Design review of a nanobody against ribosomal protein L35Ae

The site on 50S ribosomal protein L35Ae from Conexivisphaera calida posed a problem of mixed chemistry. Its strands and loops placed valines and prolines beside arginines, lysines and acidic residues, so a binder had to cover nonpolar surface without depriving nearby polar groups of hydrogen-bond partners. All structures and binding outcomes here were computed, and none was measured experimentally.

The target sequence was: MGPSMRAIIVGYRRGPGKIYQDVALVRVLSWDRSTDLRGWNVVAVDAKGNRYEGIVIRRHGNGDVVRVRFKPNLPGQMIGHPVDMQPGPNMKAN

The starting binder, a nanobody of 125 residues, was: DVQLVESGGGSVQAGGSLRLSCAASGKTRRLSNMGWFRQAPGKEREGVAAGLLISGLTYYADSVKGRFTVSLDNAENTVYLQMNSLKPEDTALYYCAAAFFSSGNVLDPNGYDYWGQGTQVTVSS

A model of the two together, with the target as the first chain:
Amino acid sequence: MGPSMRAIIVGYRRGPGKIYQDVALVRVLSWDRSTDLRGWNVVAVDAKGNRYEGIVIRRHGNGDVVRVRFKPNLPGQMIGHPVDMQPGPNMKAN
Amino acid sequence: DVQLVESGGGSVQAGGSLRLSCAASGKTRRLSNMGWFRQAPGKEREGVAAGLLISGLTYYADSVKGRFTVSLDNAENTVYLQMNSLKPEDTALYYCAAAFFSSGNVLDPNGYDYWGQGTQVTVSS
């Protein structure tokens, strides 16, 4: 397997009245913060095994949290669920 | 491309155990999950068990929970299915499958990109 990281959903960024259109906040486990994670592929998985595909947009704050846009939008109540991450297919040397 | 080769199938009496193996080769770096599916004669292929390759989380069909265990050996690019307390209704052709990052349920066969040829499991009463 290539490089990869495990993560956990810690929050949502939602506008009023649009529950499932916002970006999720994801805490990356064991991230040394030197690797730029923008554009990484992400899969969030609920307790029943449903997968939701996403892409890392940018860092959130100065810690180990990133913003991830999911498509389709995550259902509610995904806080605490695992996220698998790996580089996108075109993310080598640049 | 990913190639999947199953082994470990066979015949056993009810209550017995079997361990299936699935070796993956080729472009395995981008795989998200691997799973086991089965198809009995005259029935549709159904999900049995699956595992996430990065996080290691596992999922099971209700009919096999507590009896089957899926496990992963990343060093050998191999997934296993330990089948205990086998019943005649577990008789089927068992397939290994693998998928890239995508949406969909891990036990839904339509979400898988690569399939093995299958290994027969027969459980006699």

Numbering ran sequentially along each chain and followed no antibody convention. Every replacement was in the binder, and each step was made on the best design so far and compared with it.

The first step, S55→E, left the predicted hold on the target far looser than that of the starting design. In CDR2, the serine had rested against target R6 and hydrogen-bonded to target D84 through both side chain and backbone. The variant could not be placed reliably. Glutamate might have paired with the arginine, but it also brought a longer, negative side chain near the aspartate, and that cost plausibly dominated.

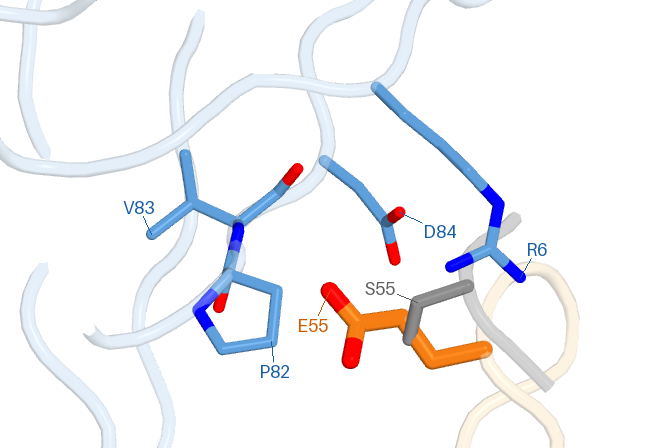
S55→E is shown near target R6, P82 and D84, with the old side chain gray, the new one orange and target residues blue. Here and below, any dashes link polar atoms that lie close in one sampled model; only those that persist from model to model count as bonds in the text.

The binder bearing Y59→K was predicted to stick far worse than the starting design. This CDR2 tyrosine had lain across target V45, K48 and G49, and no dependable arrangement emerged with lysine. The likely difficulty was the loss of a broad ring, perhaps compounded by a new positive charge beside target K48.

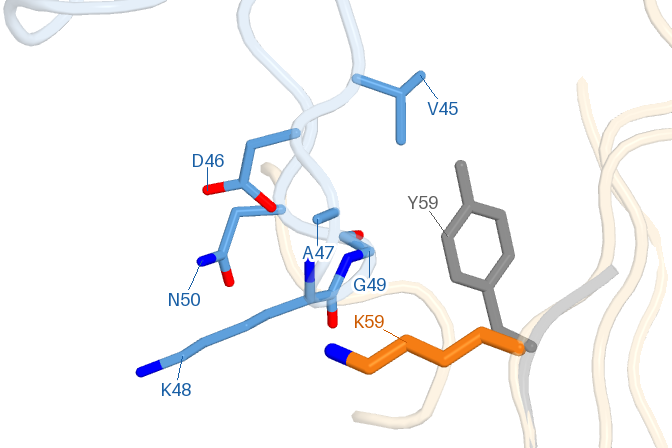
Y59→K is overlaid on the earlier design's pose, near target V45, K48 and G49.

R29→K/V106→Q was likely a large setback. Binder R29 in CDR1 had touched target G2, while V106 in CDR3 had formed a backbone-to-backbone hydrogen bond with target G49 and nestled against G49 and R51. The variant's position was uncertain. A long, polar glutamine may have suited that close fit poorly, but the two replacements were not tested separately.

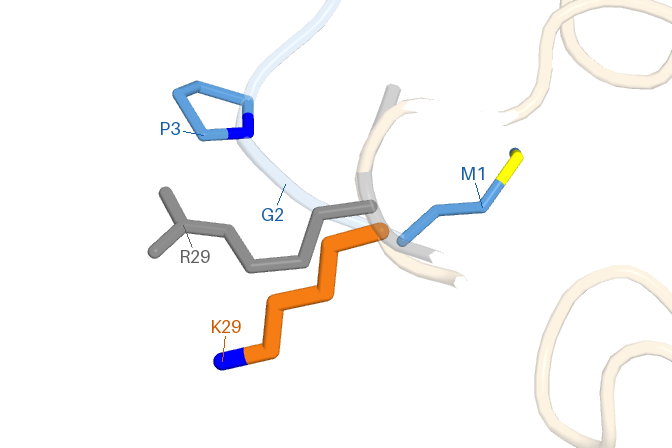
R29→K is overlaid on the earlier design's pose, near target M1, G2 and P3.

Given N33→I, the model expected greatly diminished binding. The CDR1 asparagine had leaned against target R51 and hydrogen-bonded to it, whereas the isoleucine variant had no well-defined bound position. An amide oxygen can accept a hydrogen bond from arginine and a hydrocarbon cannot, so the replacement probably left a charged group less well satisfied.

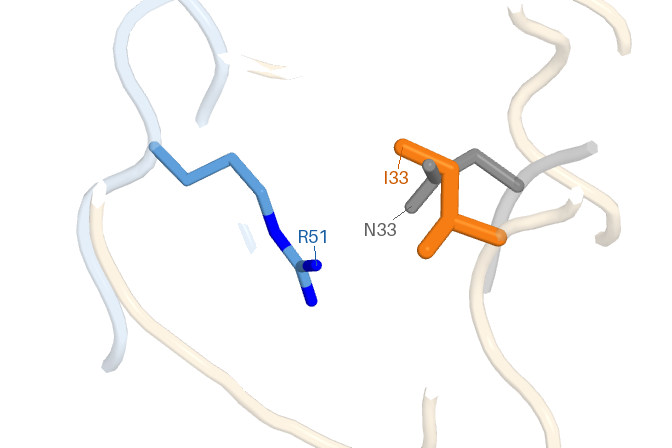
N33→I is shown beside target R51.

With S102→F, the binder was predicted to engage the target far less readily. This CDR3 serine had been another hydrogen-bond partner of target R51. No trustworthy contacts could be read from the variant, but phenylalanine removed the hydroxyl and may have crowded a polar part of the interface.

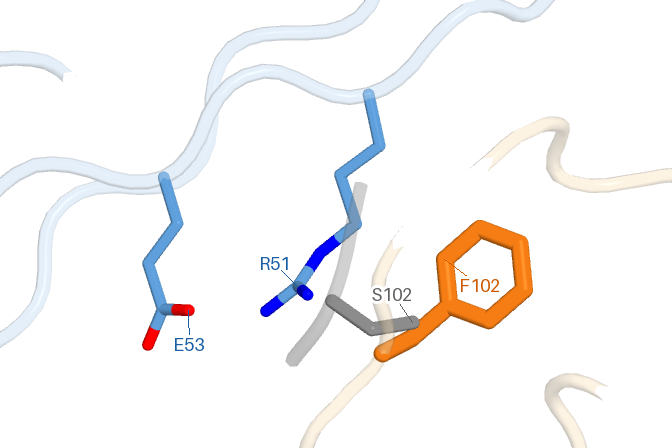
S102→F is shown near target R51 and E53.

G111→Y probably left the binder holding less tightly in the modelled complex. The CDR3 glycine had only grazed target R51. The tyrosine hydrogen-bonded to that arginine through its backbone, and binder N74 gained a contact with target M1. These gains did not explain the decline, and they showed that added contacts need not mean a better design. The starting sequence remained the best design so far.

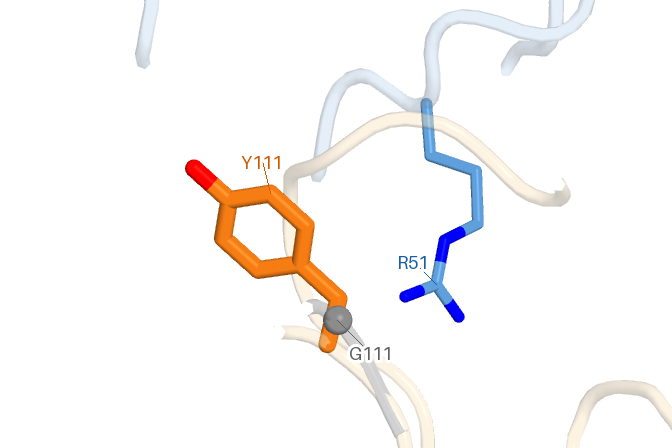
G111→Y is shown beside target R51.

F101→W loosened the predicted grip. In CDR3, phenylalanine had spanned two target strands, touching N41, V42 and V43 on one and D84, M85 and Q86 on the other. Tryptophan kept only N41. Binder N105 and V106 gained contacts with target G49 and V45, respectively, but binder N33 no longer lay against target R51, Y59 left target K48, and F100 lost its backbone hydrogen bond to R51. The larger ring apparently could not sit in the same place and shifted the surrounding interface.

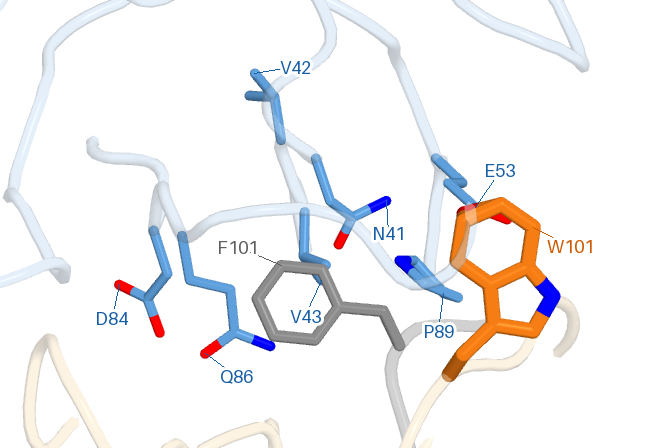
F101→W is shown near target N41, V42, V43, D84 and Q86.

The binder bearing F101→L was expected to stick worse than the starting design. Leucine reached target N41, V43 and E53 but gave up V42 and the strand from D84 to Q86. Binder N105 gained a contact with target G49, while Y59 lost target K48, and S103 and G104 each lost a hydrogen bond, to target E53 and R51 respectively. Nonpolar character alone seemed insufficient without the reach and flat shape of the phenyl ring.

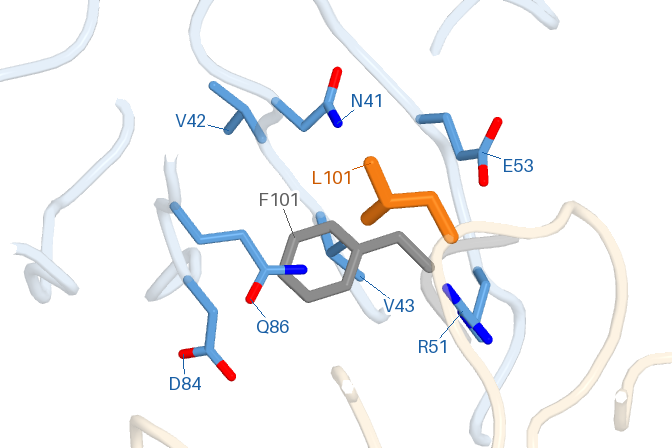
F101→L is shown near target N41, V43, E53 and D84.

Y59→W/S102→N was likely a wash, and it was not carried forward. Tryptophan preserved the tyrosine's contacts with target V45, K48 and G49 and added a hydrogen bond to the backbone of target A47. Asparagine lost the serine's hydrogen bond and merely brushed target V43, R51 and E53. A gain may have offset a loss, or both changes may have mattered little. In this pairing, at least, position 59 tolerated another aromatic ring.

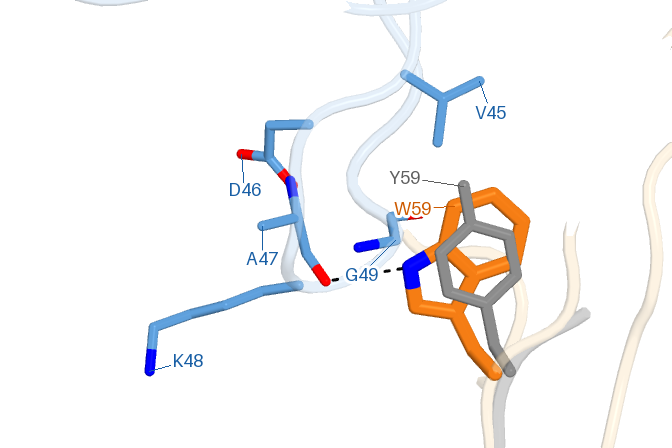
Y59→W is shown near target V45, A47, K48 and G49.

For I54→R/A99→G, the model expected sharply diminished binding. The CDR2 isoleucine had fitted against target S4, R6 and D84, while A99 in CDR3 had made only glancing contact with target R51. The variant found no convincing placement. Arginine could have been repelled by target R6, and glycine could have made CDR3 floppier, but their effects could not be separated.

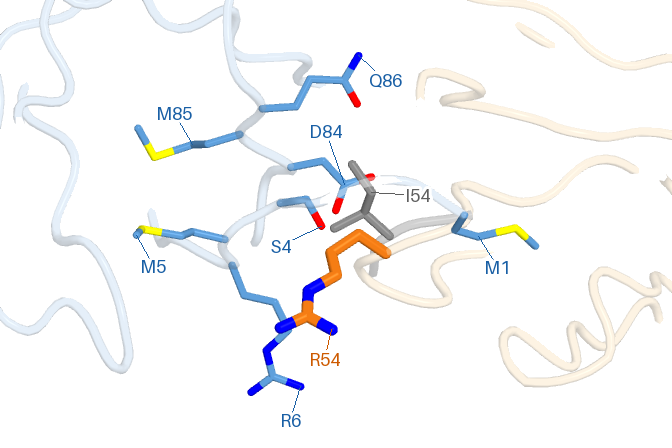
I54→R is shown near target S4, R6 and D84.

Carrying F101→H, the binder was predicted to bind far less readily. The phenylalanine's broad contact with two target strands gave way to an unresolved interface. Histidine retained a flat ring, but a smaller and more polar one. Together with the tryptophan and leucine results, this suggested that the patch around target V43 selected for size, shape and nonpolar character at once.

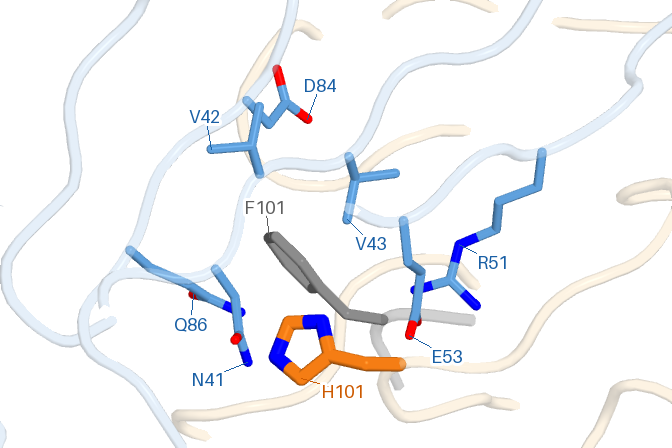
F101→H is shown near target N41, V42, V43, D84 and Q86.

By prediction, I54→V/N105→G left the binder attached much less tightly. Valine shortened the side chain that had met target S4, R6 and D84. Glycine removed the CDR3 amide that had hydrogen-bonded to target N50 and the backbone of target K48. Either loss could have mattered, and the modelled complex was too uncertain to tell them apart.

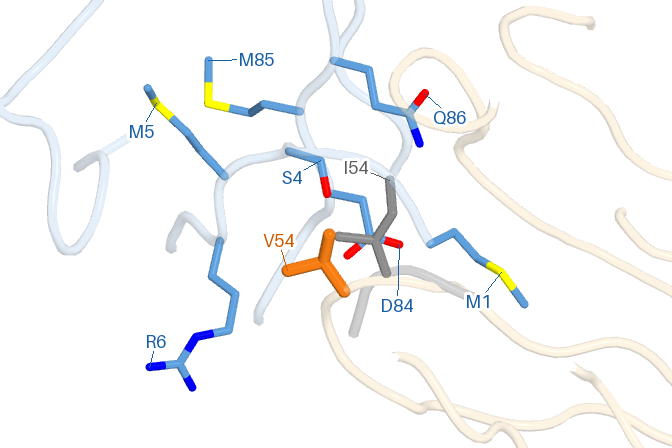
I54→V is shown near target S4, R6 and D84.

Y59→S/S103→Q left the computed hold far looser, with no settled binding geometry. Serine lacked the ring that had covered target V45, K48 and G49, and glutamine lengthened a CDR3 side chain that had hydrogen-bonded to the backbone of target E53. The result agreed with a need for an aromatic residue at binder position 59, although this pair could not establish it.

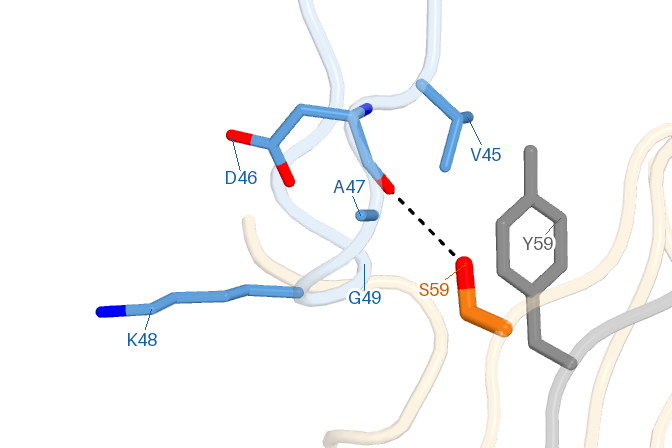
Y59→S is shown near target V45, K48 and G49.

The binder bearing L52→P/S103→A was predicted to stick far worse than the starting design. L52 in CDR2 had made a nonpolar contact with target V45, and binder S103 had offered its hydroxyl to the backbone of target E53. The new contacts could not be assigned. Proline may have distorted CDR2, and alanine could not supply the side-chain hydrogen bond, so both remained suspects.

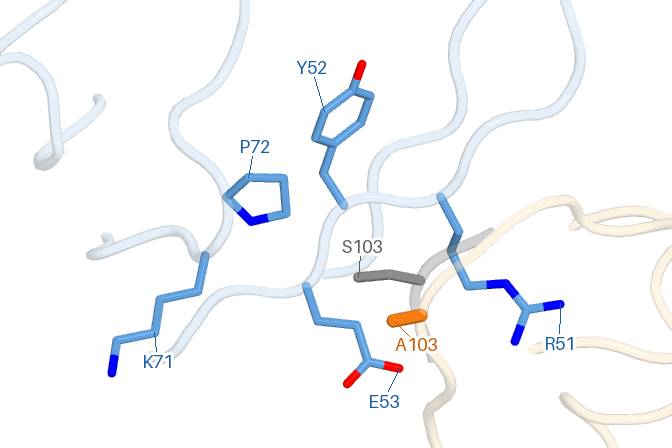
S103→A is shown near target R51, Y52 and E53.

L52→P/G104→L was likely a severe setback. Besides changing the leucine next to target V45, it replaced a CDR3 glycine whose backbone had hydrogen-bonded to both the backbone and side chain of target R51. So close an approach may have left no room for leucine. The model offered no reliable complex, however, and the proline shared with the previous step could have accounted for both results.

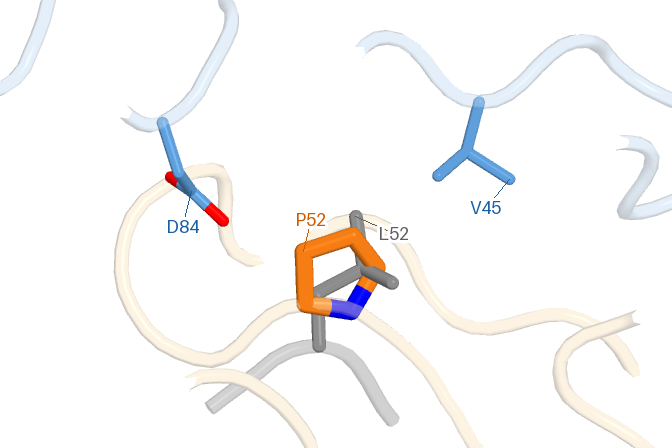
L52→P is shown near target V45 and D84.

Given I54→L alone, the model expected much weaker binding. Isoleucine's contacts with target S4, R6 and D84 were succeeded by no clear mode of attachment. Since the two side chains have the same composition and differ in where they branch, the position appeared sensitive to shape or to the backbone conformation that isoleucine favors. The starting sequence was still the best design so far.

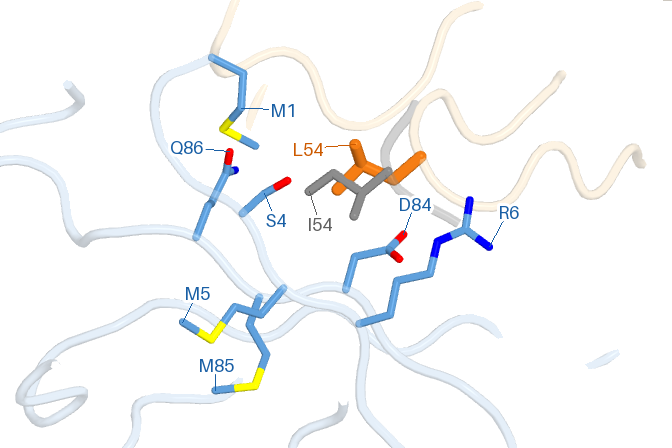
I54→L is shown near target S4, R6 and D84.

With S32→A/F100→Y, the binder was predicted to bind more readily, and this became the best design so far. In CDR1, S32 had lightly touched target V43, R51 and D84, whereas alanine made no persistent contact. In CDR3, the backbone hydrogen bond from F100 to target R51 dwindled to a faint contact with tyrosine. Binder N33 also stopped lying against R51, and S55 lost its backbone hydrogen bond to target D84. The contacts therefore did not explain the gain. Better internal support for the loops was one possibility, and neither replacement could be credited alone.

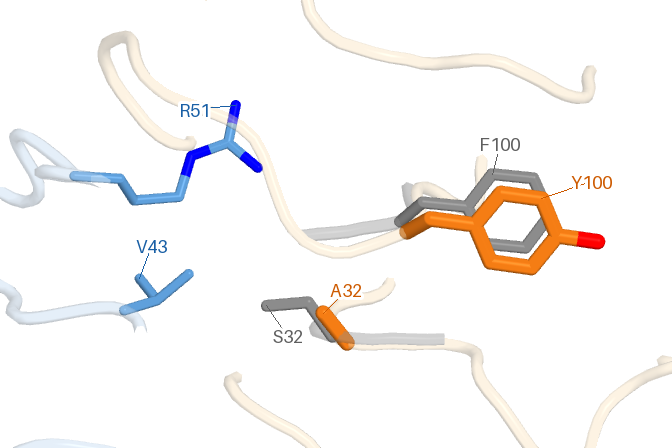
S32→A/F100→Y is shown near target V43 and R51.

Added to that design, N105→R probably left the binder far less tightly bound in the model, and it was dropped. The asparagine had hydrogen-bonded to target N50 and the backbone of target K48, while the arginine variant could not be positioned with any assurance. Arginine was plausibly too long to reproduce those bonds, and it put positive charge near a lysine. The earlier pair containing N105→G had removed the same amide.

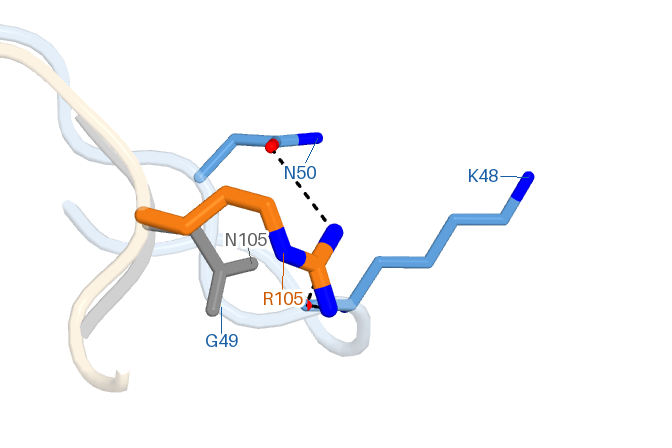
N105→R is shown near target K48, G49 and N50.

G111→T tightened the predicted hold relative to the S32→A/F100→Y design and was kept. Where glycine had scarcely reached target R51, threonine made a side-chain hydrogen bond to it. The backbone of binder N105 also gained a hydrogen bond to R51, and binder R29 formed a backbone-to-backbone bond with target G2. A hydroxyl close to the main chain seemed better placed for this arginine than the distant hydroxyl of tyrosine, although tyrosine had been tried only on the starting design.

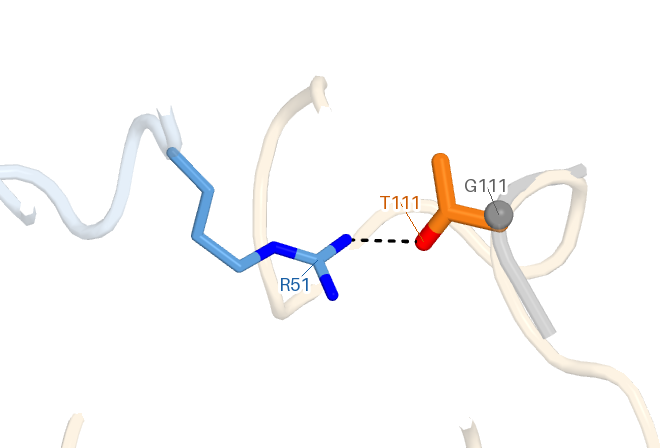
G111→T is shown beside target R51.

The best design overall carried S32→A/F100→Y/G111→T. It was predicted to bind far better than the starting design, though confidence in its modelled interface was only moderate.

Its sequence was: DVQLVESGGGSVQAGGSLRLSCAASGKTRRLANMGWFRQAPGKEREGVAAGLLISGLTYYADSVKGRFTVSLDNAENTVYLQMNSLKPEDTALYYCAAAYFSSGNVLDPNTYDYWGQGTQVTVSS

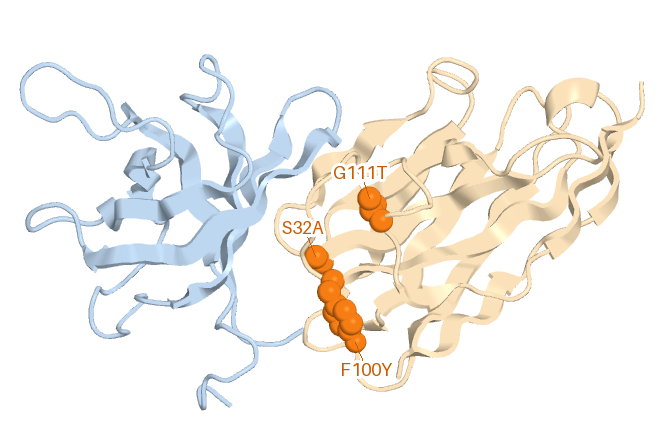
The whole final complex is shown with the target pale blue, the binder pale orange and the side chains of S32→A/F100→Y/G111→T as orange spheres.

The predictions favored a binder that surrounded target R51 with compact hydrogen-bonding side chains, supplied here by N33, S102 and T111. Alongside them, binder G104 and V106 paired their backbones with target R51 and G49, while the short polar side chains of S103 and N105 reached target E53, K48 and N50. Binder A32 and Y100 were favored as a pair despite making little direct contact.

For close packing, the predictions favored phenylalanine at binder position 101 across the two target strands, isoleucine at 54 against target S4 and D84, and an aromatic ring at 59 over target V45, K48 and G49. Binder L52 also covered V45, but was only ever replaced by proline in paired changes. Binder R30, hydrogen-bonded to target N41, Q86 and P87, and binder L57, against target P82, were never varied, so their requirements remained open.

The predictions argued against negative charge at binder position 55, positive charge at 59 or 105, nonpolar replacements at 33 or 102, and a bulky ring at 111. Even conservative exchanges at 54 and 101 were costly. On this evidence, the target favored a binder that kept those nonpolar shapes intact and offered small polar partners to its R51.